Student: The target is the divalent-cation tolerance protein CutA, from unclassified Acidobacteriota: MMDKLIVFVTCEPKEQAEQIAQTVVTEKLAACVNVLPGVRSCYVWERQLTWSDEVLLLIKTTRGRFAQLENRIKGLHSYSLPEIAGVTIDEAYEKYIDWIDASVGG

The starting nanobody, numbered sequentially along its chain, is: QVQLVESGGGLVQAGGSLRLSCAASGFTVSDAWSAWYRQAPGKEREWVAAINKSPSDTKYADSVKGRFTISRDNAKNTVYLQMNSLKPEDTAVYYCYVNLRQGYWGQGTQVTVSA

All structures and binding changes here are computed predictions rather than experimental observations. What does the swap D57L in the binder's CDR2 do?

Tutor: The modelled interaction gets much weaker. The binder's D57 forms a salt bridge with the target's R72 and rests against its L76. Leucine might suit L76, but it cannot pair with arginine. The variant has no reliable pose, so blaming the lost charge is an inference.

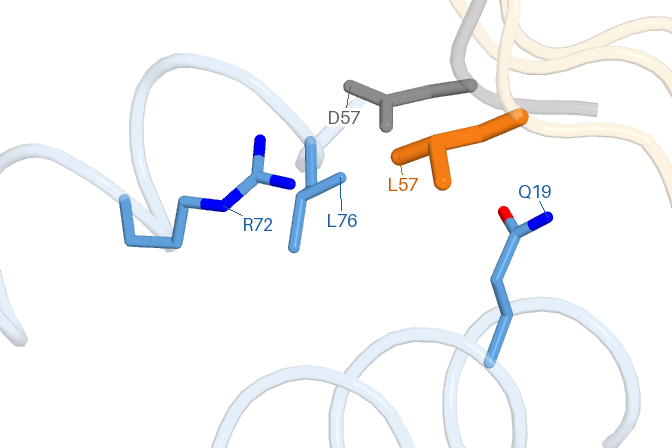
D57L near the target's Q19, R72 and L76, with the old side chain gray, the new one orange and target residues blue. In every panel, a dashed line is a polar contact in that particular model; some don't hold up in repeat predictions, and the text doesn't count them.

Student: How about R101F, in CDR3?

Tutor: It is a far poorer predicted binder. R101 lies against the target's W45 and Y79 and hydrogen-bonds to the backbone of its L81. Phenylalanine's placement is uncertain, but it offers neither a hydrogen-bond donor nor the positive charge that aromatic faces attract, which may explain the drop.

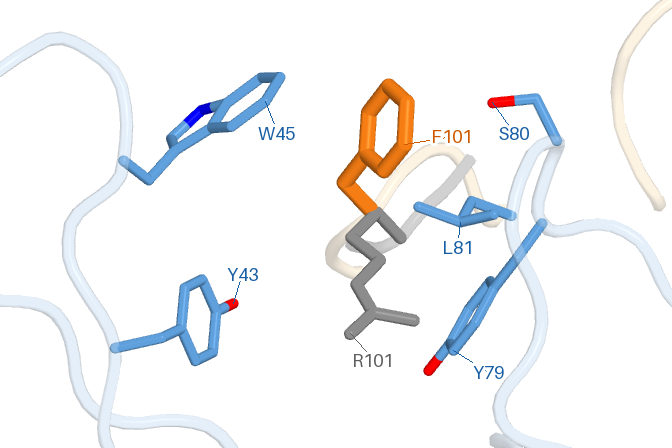
R101F with the target's Y43, W45, Y79, S80 and L81.

Student: And D31I, in CDR1?

Tutor: That comes out far behind in the prediction. D31 only grazes the target's S78, and the variant cannot be placed with confidence, so the contacts don't explain the loss.

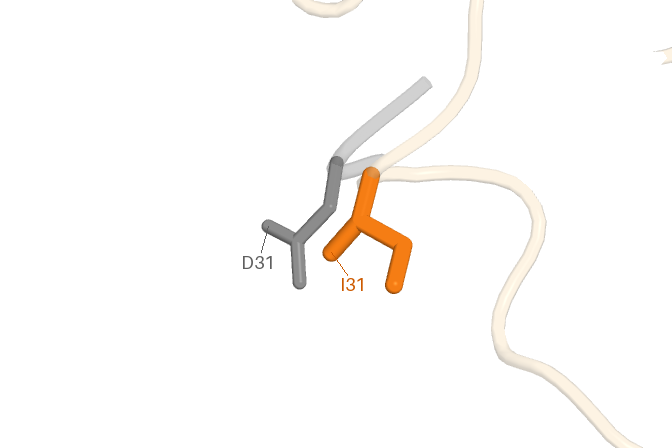
D31I, with no target residue close enough to be drawn.

Student: What happens with N52L, in CDR2?

Tutor: It is predicted to impair binding. N52 hydrogen-bonds to the target's Q19 and sits against its L76. Leucine gives up the polar amide and may fit the space awkwardly, though there is no dependable pose to show this.

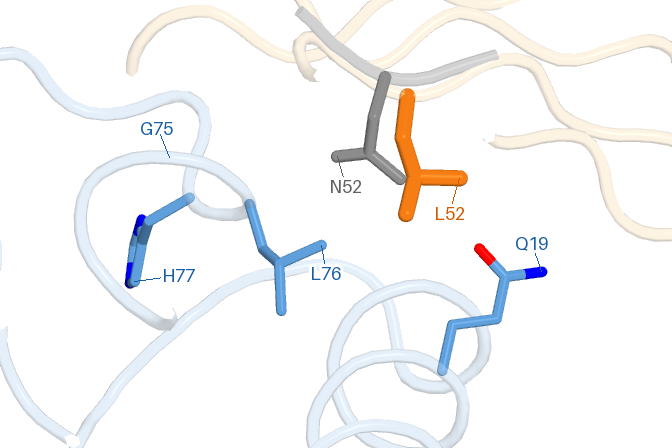
N52L beside the target's Q19, G75, L76 and H77.

Student: What about D31Y?

Tutor: It underperforms badly in silico, with no settled pose. Both isoleucine and tyrosine do poorly in place of an aspartate that hardly reaches the target. Perhaps its charge or its effect on the loop's shape matters.

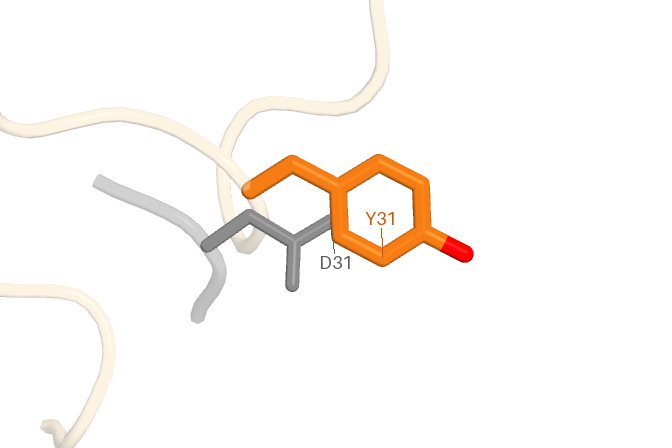
D31Y, with no target residue near enough to appear.

Student: What does L100S do in CDR3?

Tutor: The modelled interaction gets stronger, and this design becomes the parent. L100 has no consistent contact with the target, while serine brushes the target's S78, Y79 and S80. Elsewhere, the binder's W33 and N99 lose backbone hydrogen bonds to S78, and N99 stops packing against the target's E12. The contacts thus don't explain the gain well, though a small polar residue may let the loop settle more comfortably.

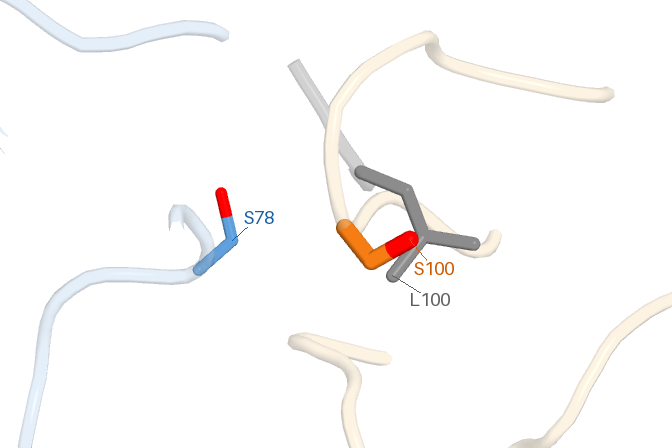
L100S next to the target's S78.

Student: And S100F at that same position?

Tutor: It falls far behind the parent in the prediction and yields no trustworthy pose. Serine's light touch on the target's S78 to S80 gives way to a large ring. Since leucine also trails serine, I infer that bulky hydrophobic side chains suit this spot poorly.

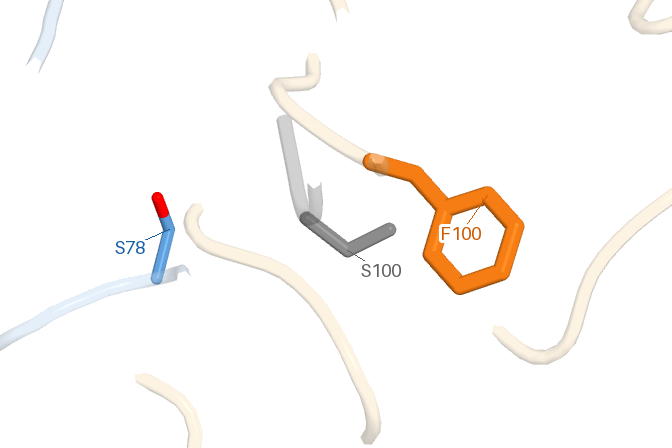
S100F laid onto the earlier design's pose, near the target's S78.

Student: How does R101N fare?

Tutor: Predicted binding is greatly impaired. In this parent, R101 leans on the target's W45. The variant's pose is unresolved, but asparagine is short and neutral, so polarity alone seems no substitute for arginine's reach and charge.

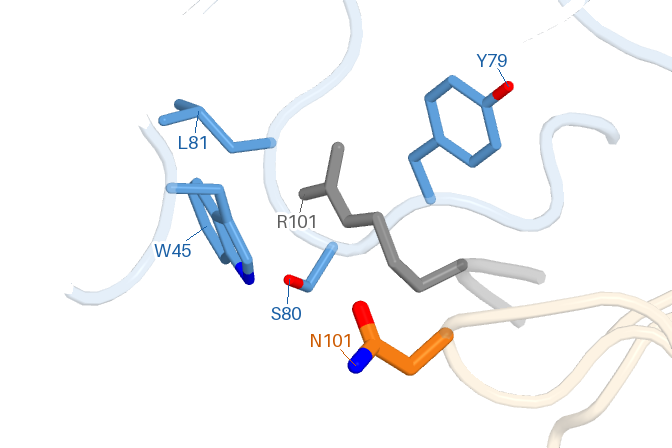
R101N laid onto the earlier design's pose, with the target's W45, Y79, S80 and L81.

Student: What about N52A?

Tutor: It is a better predicted binder and takes over as the parent, keeping S100. Alanine gives up the hydrogen bond to the target's Q19 but still packs against L76. The binder's K53 trades its bond to the target's K74 backbone for one to the Y79 backbone, and now lies against S78. The binder's S54 gains a backbone-to-backbone hydrogen bond with the target's G75. A smaller side chain plausibly lets CDR2 nestle against the end of this helix, which would also fit leucine's poor showing.

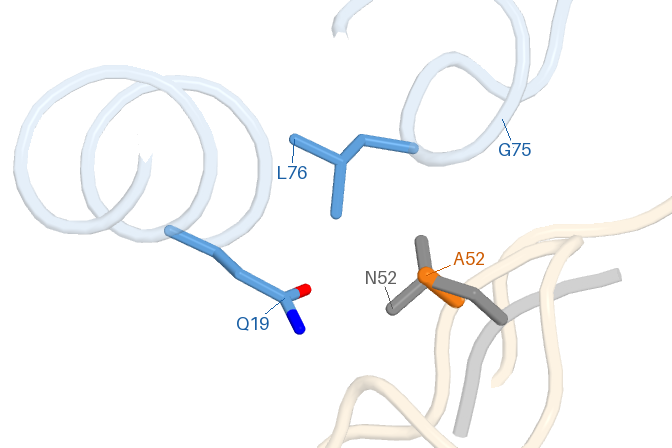
N52A with the target's Q19, G75 and L76.

Student: What comes of D57G+Y97L?

Tutor: The pair underperforms by a wide margin in silico, and its pose is uncertain. In the parent, D57 has its salt bridge to the target's R72, packing on L76 and a backbone hydrogen bond to Q19. Y97, in CDR3, hydrogen-bonds to the target's E12 and rests on P13. Glycine removes the charge, and leucine removes the ring and hydroxyl. Either could hurt, and their shares cannot be separated.

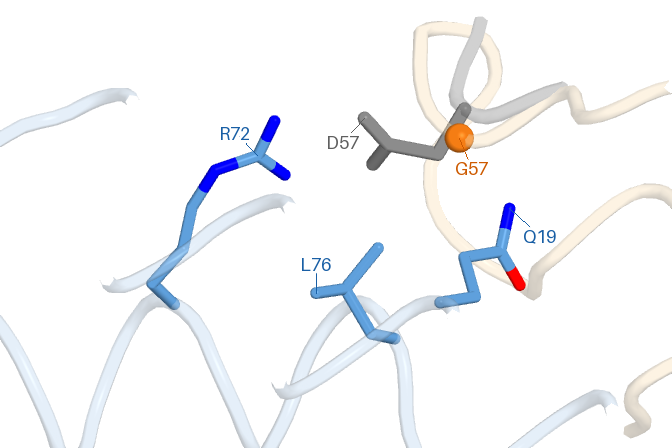
D57G, one of the paired swaps, near the target's Q19, R72 and L76.

Student: And A52I?

Tutor: The modelled interaction becomes far weaker. Isoleucine still touches the target's L76, but the binder's S54 loses its backbone bond to G75, and D57 loses both its backbone bond to Q19 and its packing on L76. The branched side chain probably props the loop away from the target.

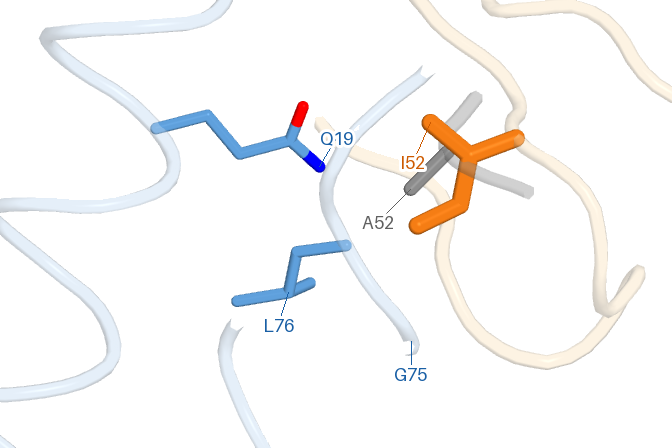
A52I among the target's Q19, G75 and L76.

Student: What does T58L do in CDR2?

Tutor: Predicted binding is essentially unchanged, and the parent keeps threonine. Both residues only skim the target's Q19, so this side chain seems to contribute little.

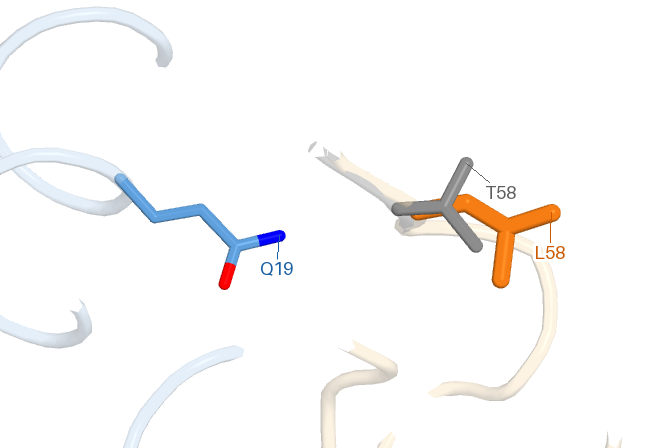
T58L near the target's Q19.

Student: And next door, K59H?

Tutor: It comes out behind in the prediction. Lysine and histidine both pack against the target's Q19, so the contacts give no clear reason. Lysine's flexibility or positive charge may suit this polar helix better.

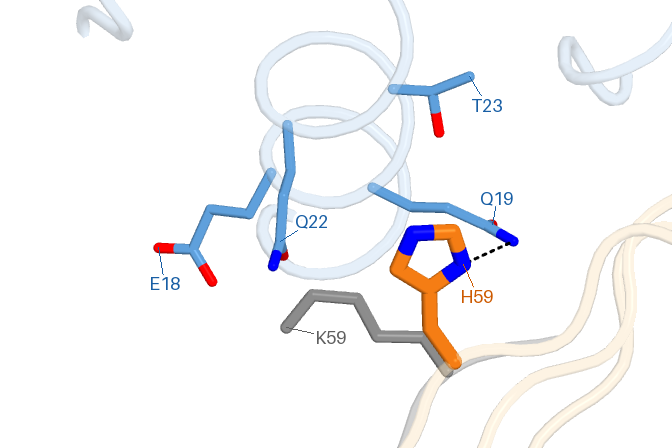
K59H facing the target's E18, Q19, Q22 and T23.

Student: How does S100L+R101I do?

Tutor: It is a much poorer predicted binder. Leucine grazes only the target's S78, where serine also reaches Y79 and S80. Isoleucine keeps contact with the target's W45 and Y79 but misses Y43, which arginine covers in this parent. The swaps aren't separated here, though the result agrees with the earlier preferences for serine and arginine.

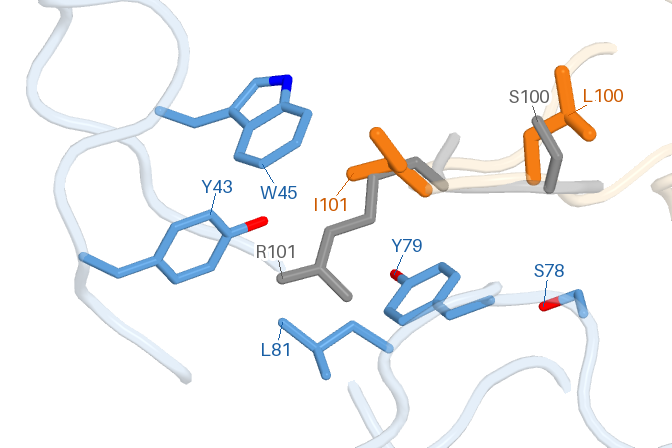
S100L+R101I with the target's Y43, W45, S78, Y79 and L81.

Student: What about K53H+D57T, both in CDR2?

Tutor: Together they are predicted to impair binding severely. K53 hydrogen-bonds to the backbone of the target's H77 and Y79 and lies against S78, whereas histidine just rests on G75. Threonine keeps D57's contact with the target's L76 but loses the R72 salt bridge and the backbone bond to Q19. The binder's K59 gains a hydrogen bond to the target's Q22, apparently too little to compensate. Either swap could be responsible.

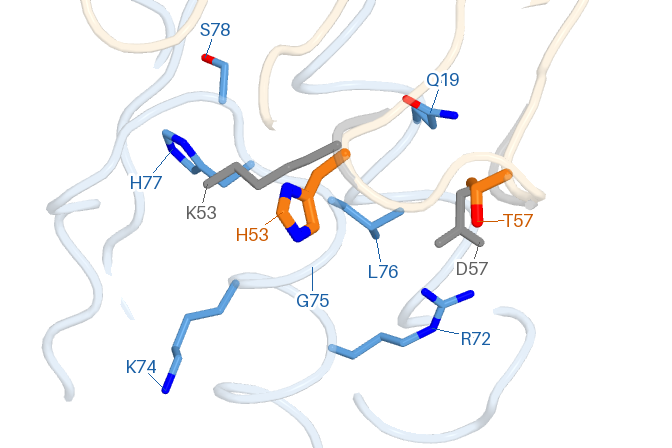
K53H+D57T with the target's Q19, R72, K74, G75, L76, H77 and S78.

Student: And S54V+N99H, in CDR2 and CDR3?

Tutor: This design outperforms the parent in silico and replaces it. H99 preserves asparagine's hydrogen bonds to the target's E12, including its backbone, and to S78, while adding packing against E12, P13 and Y79. V54 loses serine's backbone bond to the target's G75 and only brushes it. The binder's K53 regains its bond to the K74 backbone but leaves S78, to which S100 now makes a backbone hydrogen bond. A ring that fills space while keeping polar bonds is an appealing explanation, but neither swap appears alone, so the credit belongs to the pair.

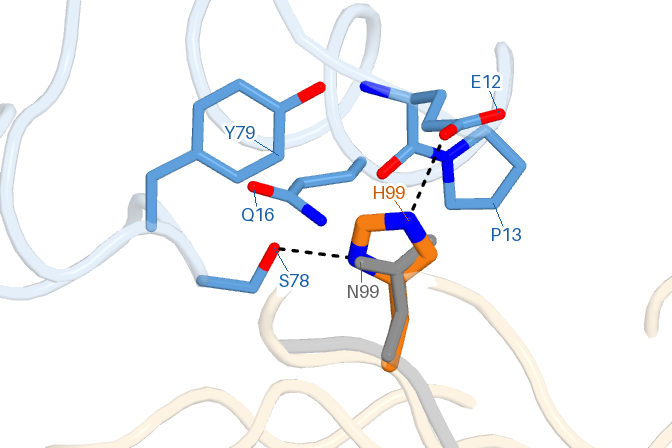
N99H, one of the paired swaps, with the target's E12, P13, Q16, S78 and Y79.

Student: What happens with A52N+K53R?

Tutor: The modelled interaction weakens sharply. Asparagine still meets the target's L76, and arginine keeps lysine's bonds to the K74 and H77 backbone, though not its packing on G75. The binder's D57 loses its backbone bond to the target's Q19, and K59 no longer packs on Q22. Extra bulk may displace CDR2, consistent with the earlier preference for alanine, but arginine's part is unknown.

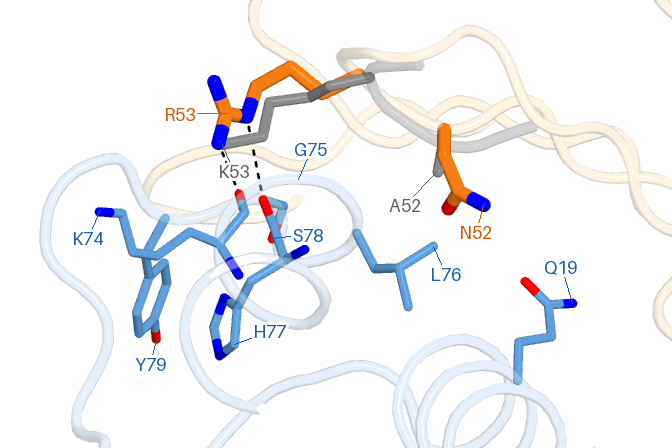
A52N+K53R with the target's Q19, K74, G75, L76, H77, S78 and Y79.

Student: Which design is best overall?

Tutor: The one carrying N52A+S54V+N99H+L100S. It is a far better predicted binder than the start, with a confidently modelled interface. Its sequence is: QVQLVESGGGLVQAGGSLRLSCAASGFTVSDAWSAWYRQAPGKEREWVAAIAKVPSDTKYADSVKGRFTISRDNAKNTVYLQMNSLKPEDTAVYYCYVHSRQGYWGQGTQVTVSA

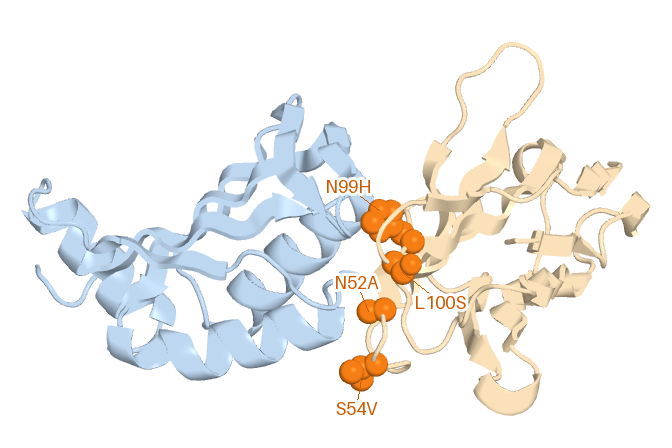
The whole final complex, with the target pale blue, the binder pale orange and the side chains that differ from the start as orange spheres.

Student: So what does this target want from a binder?

Tutor: In CDR2, the predictions favor an acidic residue at 57 for the target's R72, and tiny alanine at 52 against its L76. They also favor keeping the binder's K53, which reaches the backbone of the target's K74 and H77, and K59, which lies along the target's Q19 and Q22.

In CDR3, they favor arginine at 101 against the target's aromatic Y43, W45 and Y79, and small, polar serine at 100. Histidine at 99 bonds and packs between the target's E12 and S78, though its support comes only alongside V54.

The binder's W33, Y37, W47 and Y97 supply aromatic packing around the target's P13, E15 and Q16, with W33 hydrogen-bonding to Q19 and Y37 to E15. None is changed alone, so their importance is inferred from contacts.

The predictions disfavor bulk at binder positions 52 and 100, removing the charge at 57 or 101, histidine at 59, and isoleucine or tyrosine in place of D31. Hydrophobic side chains are predicted to be a poor trade for the charged residues on which this interface seems to rest.